# Editing an antibody Fv against the NrdR ATP-cone domain

The target is the ATP-cone domain of the transcriptional repressor NrdR from Burkholderia mallei.

Target sequence: PAVVKKDGSRTEFDRRKIVASMQLALRKRPVAADAIDAAVARIEYQLLASGEREVRSEKLGELVMNELRQLDTIAYVRFASVYRRFEDVSE

Starting Fv, numbered sequentially along each chain: VH: EVQLVQSGAEVKKPGSSVKVSCKASGYTFTGAFMHWVRQAPGQGLEWIGEIEPLFGETKYNQKFKDRATLTVDKSTSTAYMELSSLRSEDTAVYYCARDLFVIFEPTGMVWGQGTLVTVSS VL: DIQMTQSPSSVSASVGDRVTITCKASQSIQWFLAWYQQKPGKSPKLLIYKDSDLQSGVPSRFSDSGSGTDFTLTISSLQPEDFATYFCQQNFDSSLTFGGGTKVEIK

Predicted structure:
Amino acid sequence: PAVVKKDGSRTEFDRRKIVASMQLALRKRPVAADAIDAAVARIEYQLLASGEREVRSEKLGELVMNELRQLDTIAYVRFASVYRRFEDVSE
Amino acid sequence: EVQLVQSGAEVKKPGSSVKVSCKASGYTFTGAFMHWVRQAPGQGLEWIGEIEPLFGETKYNQKFKDRATLTVDKSTSTAYMELSSLRSEDTAVYYCARDLFVIFEPTGMVWGQGTLVTVSS
Amino acid sequence: DIQMTQSPSSVSASVGDRVTITCKASQSIQWFLAWYQQKPGKSPKLLIYKDSDLQSGVPSRFSDSGSGTDFTLTISSLQPEDFATYFCQQNFDSSLTFGGGTKVEIK
């Protein structure tokens, strides 16, 4: 599916970008590569099962955050800070 | 617009220390790692270390581990790199550069303008 | 440490030429490679992060290819403003390493 960003621009869905985002959030965390691959596969399946031709980047962010929350709380906070502006919020 | 604005050039004597600042704007400061990289005249790029601003976790290139200290001030969105026991071979341009956790668009690093540190007797 | 071997170290080419620069990683970095352009006296500027759209303002004559250990930056038709040093950078692990750079000189 196409990914529709906040500014209305579109790009093709690329699982490698999701992997990169999760790996950055999980740097220095004790989470195996297999767990990351499995999480990405679950996200991919959810997108394909929806049957929608487009997905908002915000929805992709929510799917990634849900997976990160299960994998590692610190990685979840790092990732979520981009979308929720957590600069001023204690966790 | 993402900006990283570094402190000005410094001239230092051997054995002293230098602290370079890097003020960030245009993005969520705690949402990205801050890296420090240097480039000696006519040379390639050399990674000094990184700091994760949300929790202050650091990692250093082993070459610099005993002399470099990376810190942040989250209230001013400013990162600092301090290098102690300076030698003439530490003469270089020092850059701050950030990674960003931008969902689905990892953009690599965005760099500051550089700070020339000259170490001479 | 993951070593990045970049070649050639310099190239002299004419306007309109196709220029190819390669980087080899000492172990697989999958697709976590970035390409930068650096002009004299300036900080590096990101051109391409692997498998992503070109950065804003980057001409379409720049492209990249590769994965794993072998990566290539291509300038399809060299322009006078492309005179600069180019380098690759891996971001696969938590220790960043850079290629040695390729100076592109206009003949």
């Amino acid at each position: 599916p196409a990914v529709v960003k906040k500014d209305g621009s579109r790009t093709e869905f690329d699982r490698r970008k999701i992997v990169a985002s999760m790996q950055l959030a999980l740097r220095k965390r004790p989470v195996a590569a297999d767990a990351i691959d499995a999480a990405v596969a679950r996200i991919e399946y959810q997108l394909l099962a929806s049957g929608e031709r487009e997905v908002r980047s915000e929805k992709l962010g929510e799917l990634v955050m849900n997976e990160l929350r299960q994998l590692d709380t610190i990685a979840y906070v790092r990732f979520a800070s981009v979308y929720r502006r957590f600069e001023d919020v204690s966790e | 617009e993402v900006q990283l604005v570094q402190s000005g050039a410094e001239v230092k004597k051997p054995g002293s220390s230098v602290k370079v600042s890097c003020k960030a704007s245009g993005y969520t400061f705690t949402g990205a790692f801050m890296h420090w990289v240097r480039q000696a005249p006519g040379q390639g790029l050399e990674w000094i270390g990184e700091i994760e601003p949300l929790f202050g976790e650091t990692k250093y290139n082993q070459k610099f581990k005993d002399r470099a200290t990376l810190t942040v001030d989250k209230s001013t969105s400013t990162a600092y790199m301090e290098l102690s026991s300076l030698r003439s071979e530490d003469t270089a341009v020092y850059y701050c550069a950030r990674d960003l956790f931008v969902i689905f668009e990892p953009t690599g690093m965005v760099w500051g303008q550089g700070t020339l540190v000259t170490v001479s007797s | 440490d993951i070593q990045m071997t970049q070649s050639p170290s310099s190239v002299s080419a004419s306007v309109g030429d196709r220029v190819t620069i390669t980087c080899k990683a000492s172990q697989s970095i999958q697709w976590f490679l970035a390409w930068y352009q650096q002009k004299p006296g300036k900080s590096p500027k990101l051109l391409i992060y692997k498998d992503s759209d070109l950065q804003s303002g980057v001409p379409s004559r720049f492209s990249d290819s590769g994965s794993g250990t072998d990566f290539t930056l291509t300038i399809s038709s060299l322009q006078p403003e492309d005179f600069a040093t180019y380098f690759c950078q891996q971001n696969f692990d938590s220790s960043l390493t850079f290629g040695g750079g390729t100076k592109v000189e206009i003949k």

Every structure and every change in binding described here comes from computation, not experiment.

## 1. VH G31W, VH D99I and VL W31D

This mutant replaces VH Gly31 in CDR-H1, VH Asp99 in CDR-H3 and VL Trp31 in CDR-L1. Their contacts are unknown, because the starting Fv, our template, cannot be placed reliably on the target. By the model, the mutant is less likely to bind. Its placement is also uncertain, so no structural reason is available.

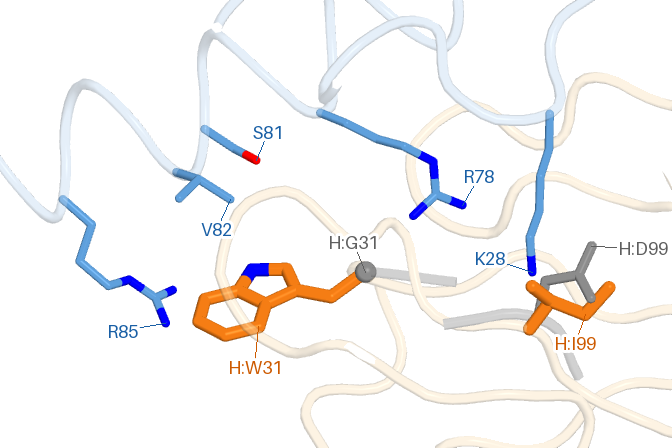
VH G31W and D99I near target Lys28, Arg78 and Val82, with old side chains gray, new ones orange and target residues blue. Dashes in these pictures mark polar contacts in a single prediction; a bond that most other predictions lack is treated as absent in the text.

## 2. VH F29N and G31Q

Polar amides replace VH Phe29 and Gly31 in CDR-H1, neither with known partners. The predicted chance of binding hardly moves. The Fv still has no settled position, and the template stays.

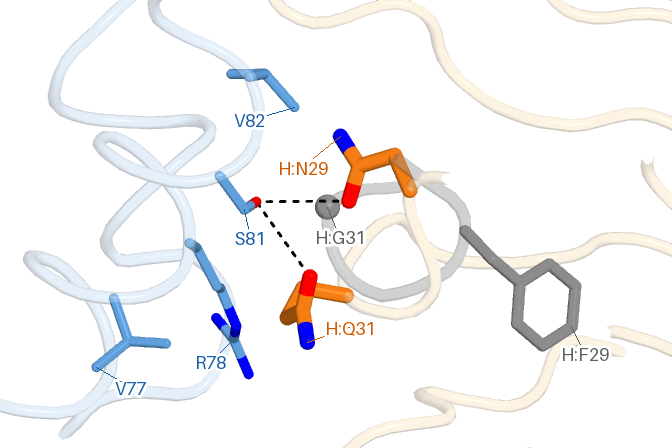
VH F29N and G31Q near target Val77, Arg78, Ser81 and Val82.

## 3. VL D51H

VL Asp51 in CDR-L2, its contacts likewise unknown, becomes histidine. The model finds binding less likely. A negative charge is gone, but without a trustworthy complex the cause remains open.

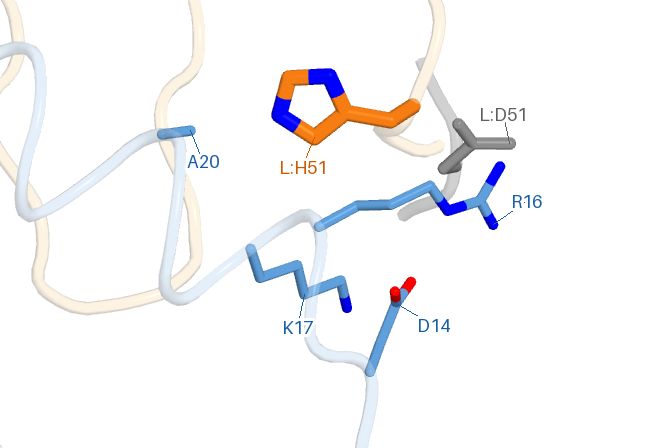
VL D51H with target Asp14, Arg16, Lys17 and Ala20.

## 4. VL W31F

VL Trp31, with no assignable contacts, becomes the smaller aromatic phenylalanine. This mutant is slightly more likely to bind, by the model, and becomes the template. A defined complex emerges, with VL Phe31 against Arg16 and Lys17 on a target helix. The smaller ring may fit more easily beside their long side chains.

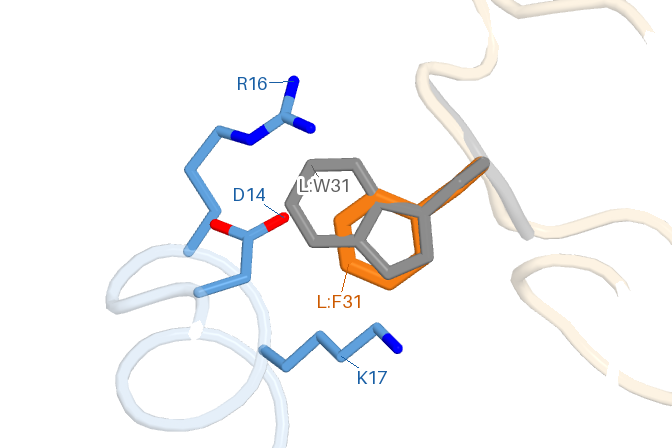
VL W31F with target Asp14, Arg16 and Lys17.

## 5. VH E105Y

Tyrosine replaces VH Glu105 in CDR-H3, which touches target Lys6 and Tyr83 and hydrogen-bonds to Ser57 and Tyr83. Binding becomes less likely in the prediction, and the edit is dropped. The placement turns uncertain again, perhaps because a bulky phenol cannot reproduce the carboxylate's hydrogen bonds.

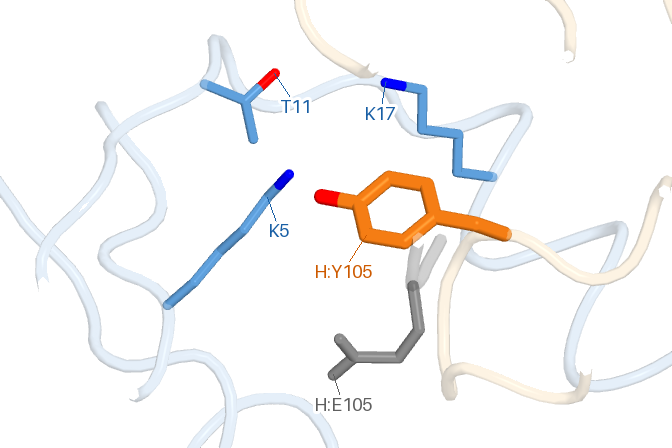
VH E105Y with target Lys5, Thr11 and Lys17.

## 6. VH D99Q, VH V102P and VL N91D

VH Val102 in CDR-H3 rests against target Phe79, Val82 and Tyr83, while VH Asp99 and VL Asn91, in CDR-L3, have no steady partners. With all three edited, the model rates the mutant more likely to bind, and it becomes the template.

The Fv shifts. VH Pro102 meets target Lys17, Ala20 and Ser21. VH Gln99 touches target Leu24 and hydrogen-bonds to Arg27, which VL Asp91 just grazes. VH Phe101 gains target Ala25 and Phe79, while VH Phe104 leaves target Ile18 and Leu60. Proline may stiffen the loop in a shape that suits these helices, but no edit can be credited alone.

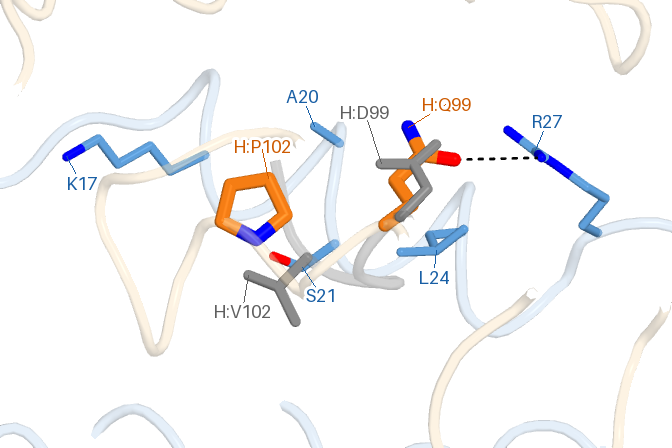
VH V102P and D99Q with target Lys17, Ala20, Ser21, Leu24 and Arg27.

## 7. VH I103L and VL F32Y

VH Ile103 touches target Ser21, Leu60 and Phe79, and its backbone hydrogen-bonds to that serine. VL Phe32 lies against target Ala20 and Gln23. The mutant is about as likely to bind, by the model, and is not kept. VH Leu103 retains the backbone bond and reaches target Val64, while VL Tyr32 makes only glancing contact. This hydrophobic patch seems to accept either aliphatic isomer.

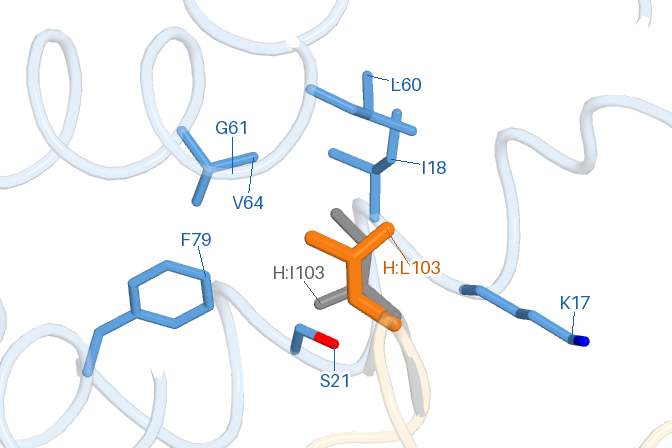
VH I103L with target Ser21, Leu60, Val64 and Phe79.

## 8. VH T28H and F104K

VH Thr28 in CDR-H1 hydrogen-bonds to the backbone of target Ser81, and VH Phe104 sits among target Phe79, Val82, Tyr83 and Phe86. Editing both lowers the modelled chance of binding. VH His28 touches target Ser81 and Arg85. VH Lys104 forms a salt bridge with target Glu87 but loses Phe79 and Val82. A charge probably suits this greasy patch poorly, though the histidine may share the blame.

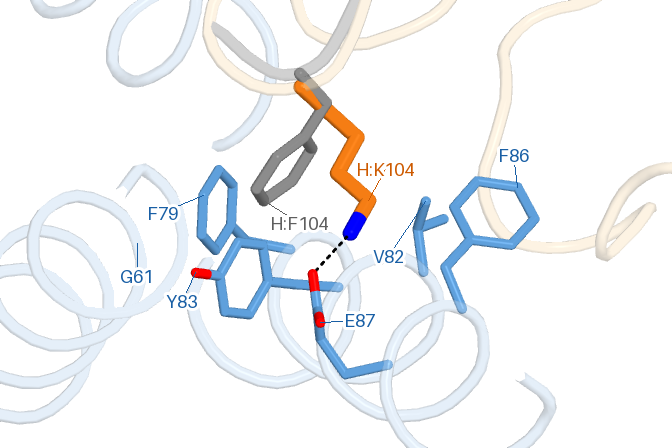
VH F104K with target Phe79, Val82, Tyr83, Phe86 and Glu87.

## 9. VH F33Q and VL F31E

Polar residues replace VH Phe33, which touches target Arg27 and Arg78, and VL Phe31, which touches target Arg16 and Val19. The model sees little change in the likelihood of binding, so the template stands. VH Gln33 hydrogen-bonds to target Arg27, and VL Glu31 only brushes target Arg16. New polar contacts may offset the lost packing.

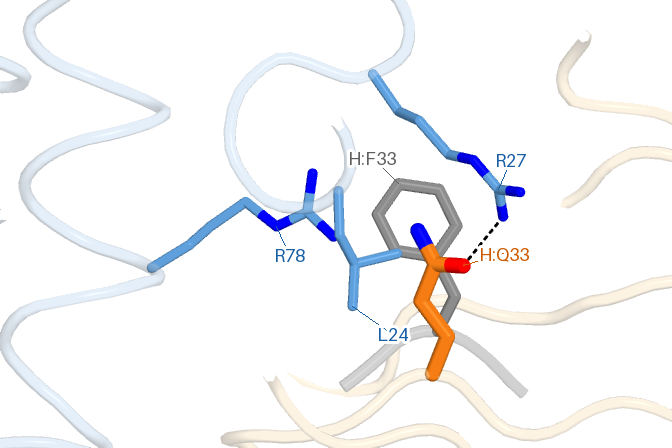
VH F33Q with target Leu24, Arg27 and Arg78.

## 10. VH I103L and F104Q

VH Ile103, beside target Ser21, Leu60 and Phe79, again becomes leucine, while glutamine replaces VH Phe104 in the target's aromatic patch. This pair is predicted to be less likely to bind. VH Leu103 keeps its backbone bond, but VH Gln104 retains only target Val82. Since leucine was tolerated in mutant 7, lost hydrophobic contact at VH 104 is the likelier cause.

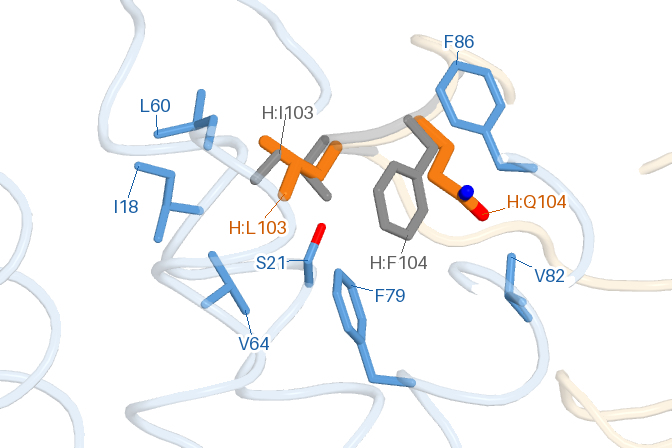
VH I103L and F104Q with target Ser21, Leu60, Phe79, Val82 and Phe86.

## 11. VH I103L and F104V

The same VH residues, spanning the target surface from Ser21 to Phe86, now become leucine and valine. By the model, binding is about as likely as before, and the template is unchanged. VH Leu103 adds target Lys17, Ile18 and Val64, and VH Val104 holds target Val82 and Phe86. Comparison with glutamine suggests that nonpolar character matters more at VH 104 than size.

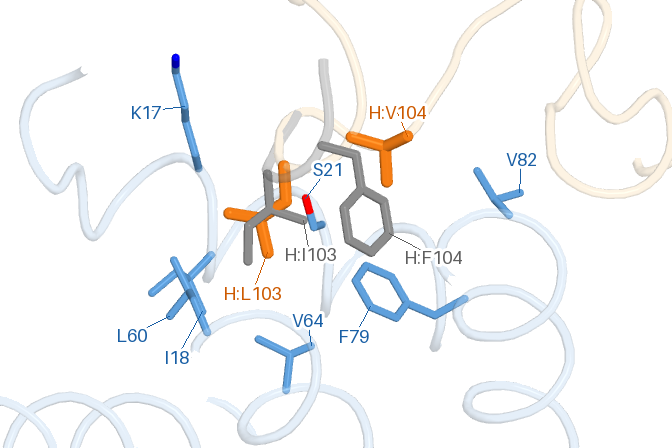
VH I103L and F104V with target Lys17, Ile18, Ser21, Val64 and Val82.

## 12. VH F55V

VH Phe55 in CDR-H2, which leans on target Ile74, shrinks to valine. The computed chance of binding stays level, and phenylalanine is retained. Valine reaches the same isoleucine, so that contact apparently needs no ring.

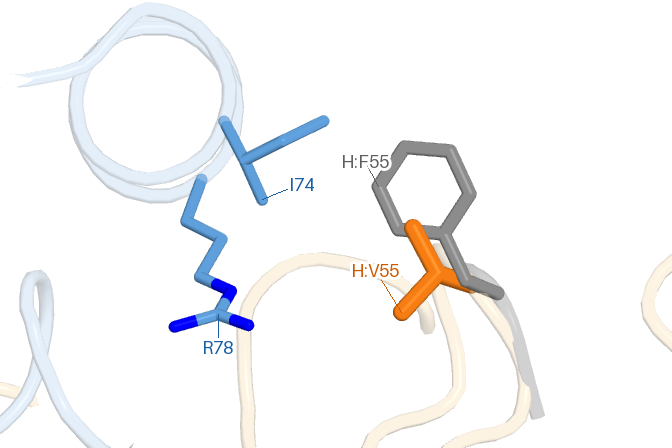
VH F55V with target Ile74 and Arg78.

## 13. VH T28S

VH Thr28, which touches target Ser81 and bonds to its backbone, loses a methyl group. The model judges the mutant roughly as likely to bind, and it is set aside. VH Ser28 merely skims target Val82, while VH Tyr27 gains target Arg85, Phe86 and Val89, possibly compensating.

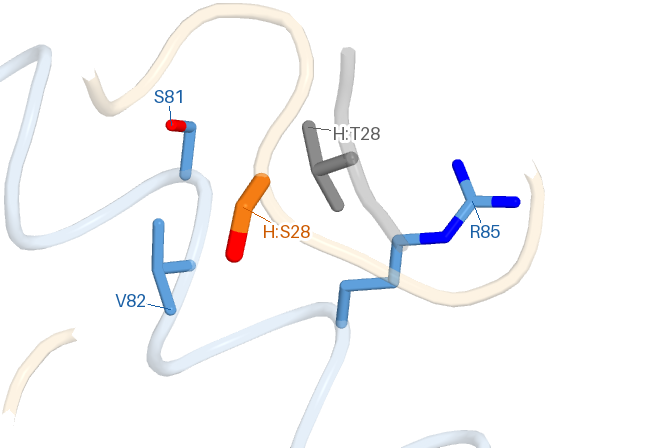
VH T28S with target Ser81, Val82 and Arg85.

## 14. VL F31V

Valine replaces VL Phe31, which lies against target Arg16 and Val19. Binding is predicted to be neither more nor less likely, so the template stays. VL Val31 keeps only the arginine contact. The small gain in mutant 4 may therefore owe more to removing tryptophan than to phenylalanine itself.

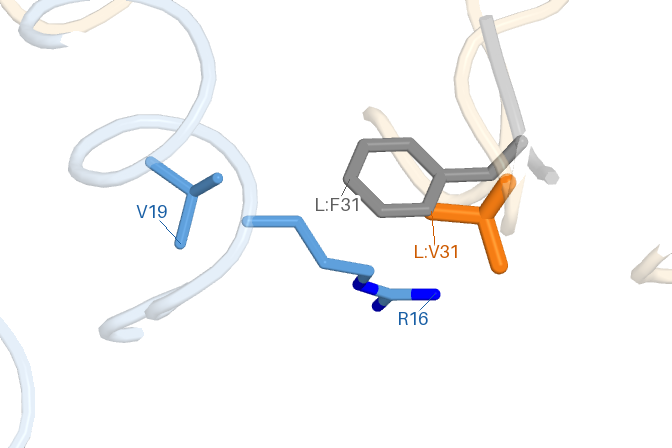
VL F31V with target Arg16 and Val19.

## 15. VL Q30R

VL Gln30 in CDR-L1, which has no lasting target contact, becomes arginine. The model makes this mutant slightly more likely to bind, and it is the new template. VL Arg30 forms a salt bridge with target Asp37, and the backbone of VL Phe92 gains a hydrogen bond to target Gln23. Arginine's length and charge probably let it engage an acid that glutamine left unused.

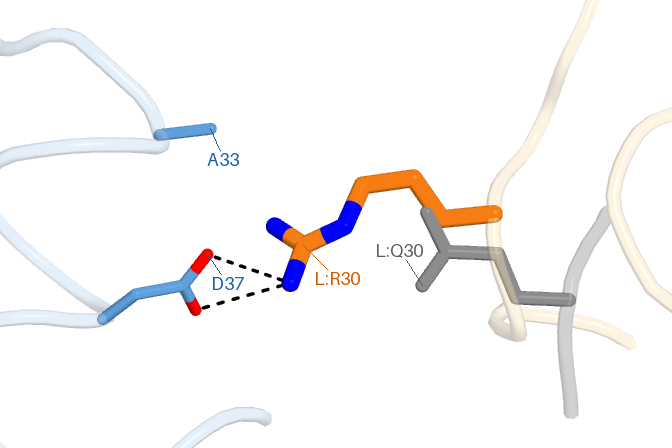
VL Q30R with target Ala33 and Asp37.

## 16. VH E50D and VL R30M

Both edited residues form salt bridges: VH Glu50 in CDR-H2 with target Arg27 and Lys28, and VL Arg30 with target Asp37. The predicted likelihood of binding is much the same, and neither edit is kept. The shorter VH Asp50 holds only target Arg27, and VL Met30 finds no steady partner. A new bridge from VH Glu57 to target Arg27 may cushion these losses.

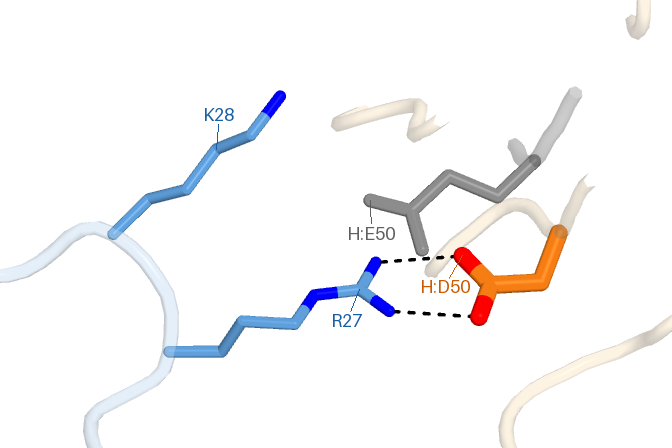
VH E50D with target Arg27 and Lys28.

## 17. VH I103L and F104V

The edits of mutant 11 return on a template carrying VL Arg30. Here VH Ile103 touches target Ser21 and Phe79, and VH Phe104 touches target Phe79, Val82, Tyr83 and Phe86. The mutant is more likely to bind, by the model, and becomes the template. VH Leu103 keeps the backbone bond and target Phe79, while VH Val104 touches target Val82, Tyr83 and Phe86. With no new partners, the contacts explain neither the gain nor the difference from mutant 11.

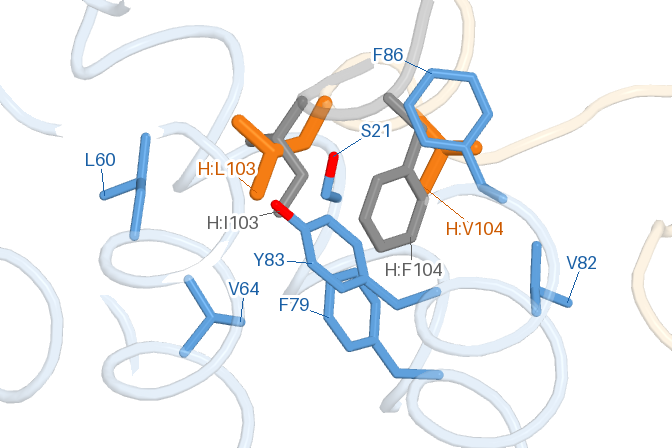
VH I103L and F104V with target Ser21, Phe79, Val82, Tyr83 and Phe86.

## 18. VL K50L and S94Q

VL Lys50 in CDR-L2 lies against target Arg16 and Lys17, and VL Ser94 in CDR-L3 hydrogen-bonds to target Arg27. Replacing both makes binding more likely in the model, and both edits are carried forward.

VL Leu50 keeps those neighbours, adds target Ala20 and hydrogen-bonds through its backbone to target Arg16. VL Gln94 bonds through its backbone to target Arg27 and also hydrogen-bonds to the backbone of target Lys28. Removing a positive charge beside basic residues plausibly relieves repulsion, and glutamine reaches farther than serine, but their contributions cannot be separated.

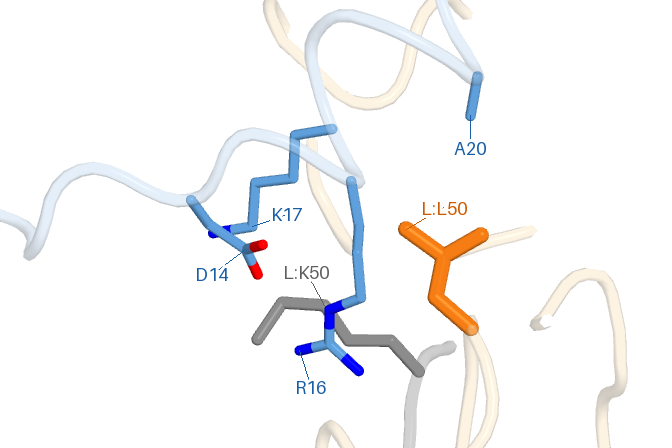
VL K50L with target Asp14, Arg16, Lys17 and Ala20.

## The final design

Mutant 18 is the best overall, and by the model it is far more likely to bind than the starting Fv. It carries VH D99Q, V102P, I103L and F104V, with VL Q30R, W31F, K50L, N91D and S94Q. Its interface is predicted with moderate confidence.

Final sequence: VH: EVQLVQSGAEVKKPGSSVKVSCKASGYTFTGAFMHWVRQAPGQGLEWIGEIEPLFGETKYNQKFKDRATLTVDKSTSTAYMELSSLRSEDTAVYYCARQLFPLVEPTGMVWGQGTLVTVSS VL: DIQMTQSPSSVSASVGDRVTITCKASQSIRFFLAWYQQKPGKSPKLLIYLDSDLQSGVPSRFSDSGSGTDFTLTISSLQPEDFATYFCQQDFDQSLTFGGGTKVEIK

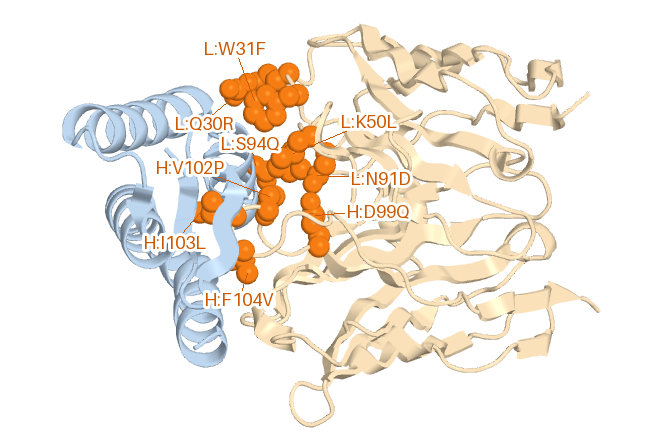
The whole final complex, with the target pale blue, the Fv pale orange and side chains that differ from the start as orange spheres.

## What this target wants from a binder

The predictions favor a hydrophobic CDR-H3 laid across the target's helices. VH Phe101 sits centrally against target Leu24, Ala25, Phe79 and Val82, while VH Pro102 and the backbone of VH Leu103 meet target Ser21. VH 104 does best with a nonpolar side chain facing target Val82, Tyr83 and Phe86, and valine is large enough.

Around this core, they favor acids and hydrogen-bonding groups opposite the target's arginines. VH Glu50, VL Asp91 and VL Gln94 engage target Arg27, VH Glu57 pairs with target Arg29 and Arg78, and VL Asp53 pairs with target Arg16. Uncharged VL Leu50 appears to suit the basic surface beside it, and VL Arg30 adds a slight predicted benefit opposite target Asp37. VH 28, VH 55 and VL 31 tolerate smaller side chains.

The predictions argue against lysine or glutamine at VH 104, though each was tried alongside another edit. On the early templates they also disfavor tyrosine at VH 105, histidine at VL 51 and, mildly, tryptophan at VL 31.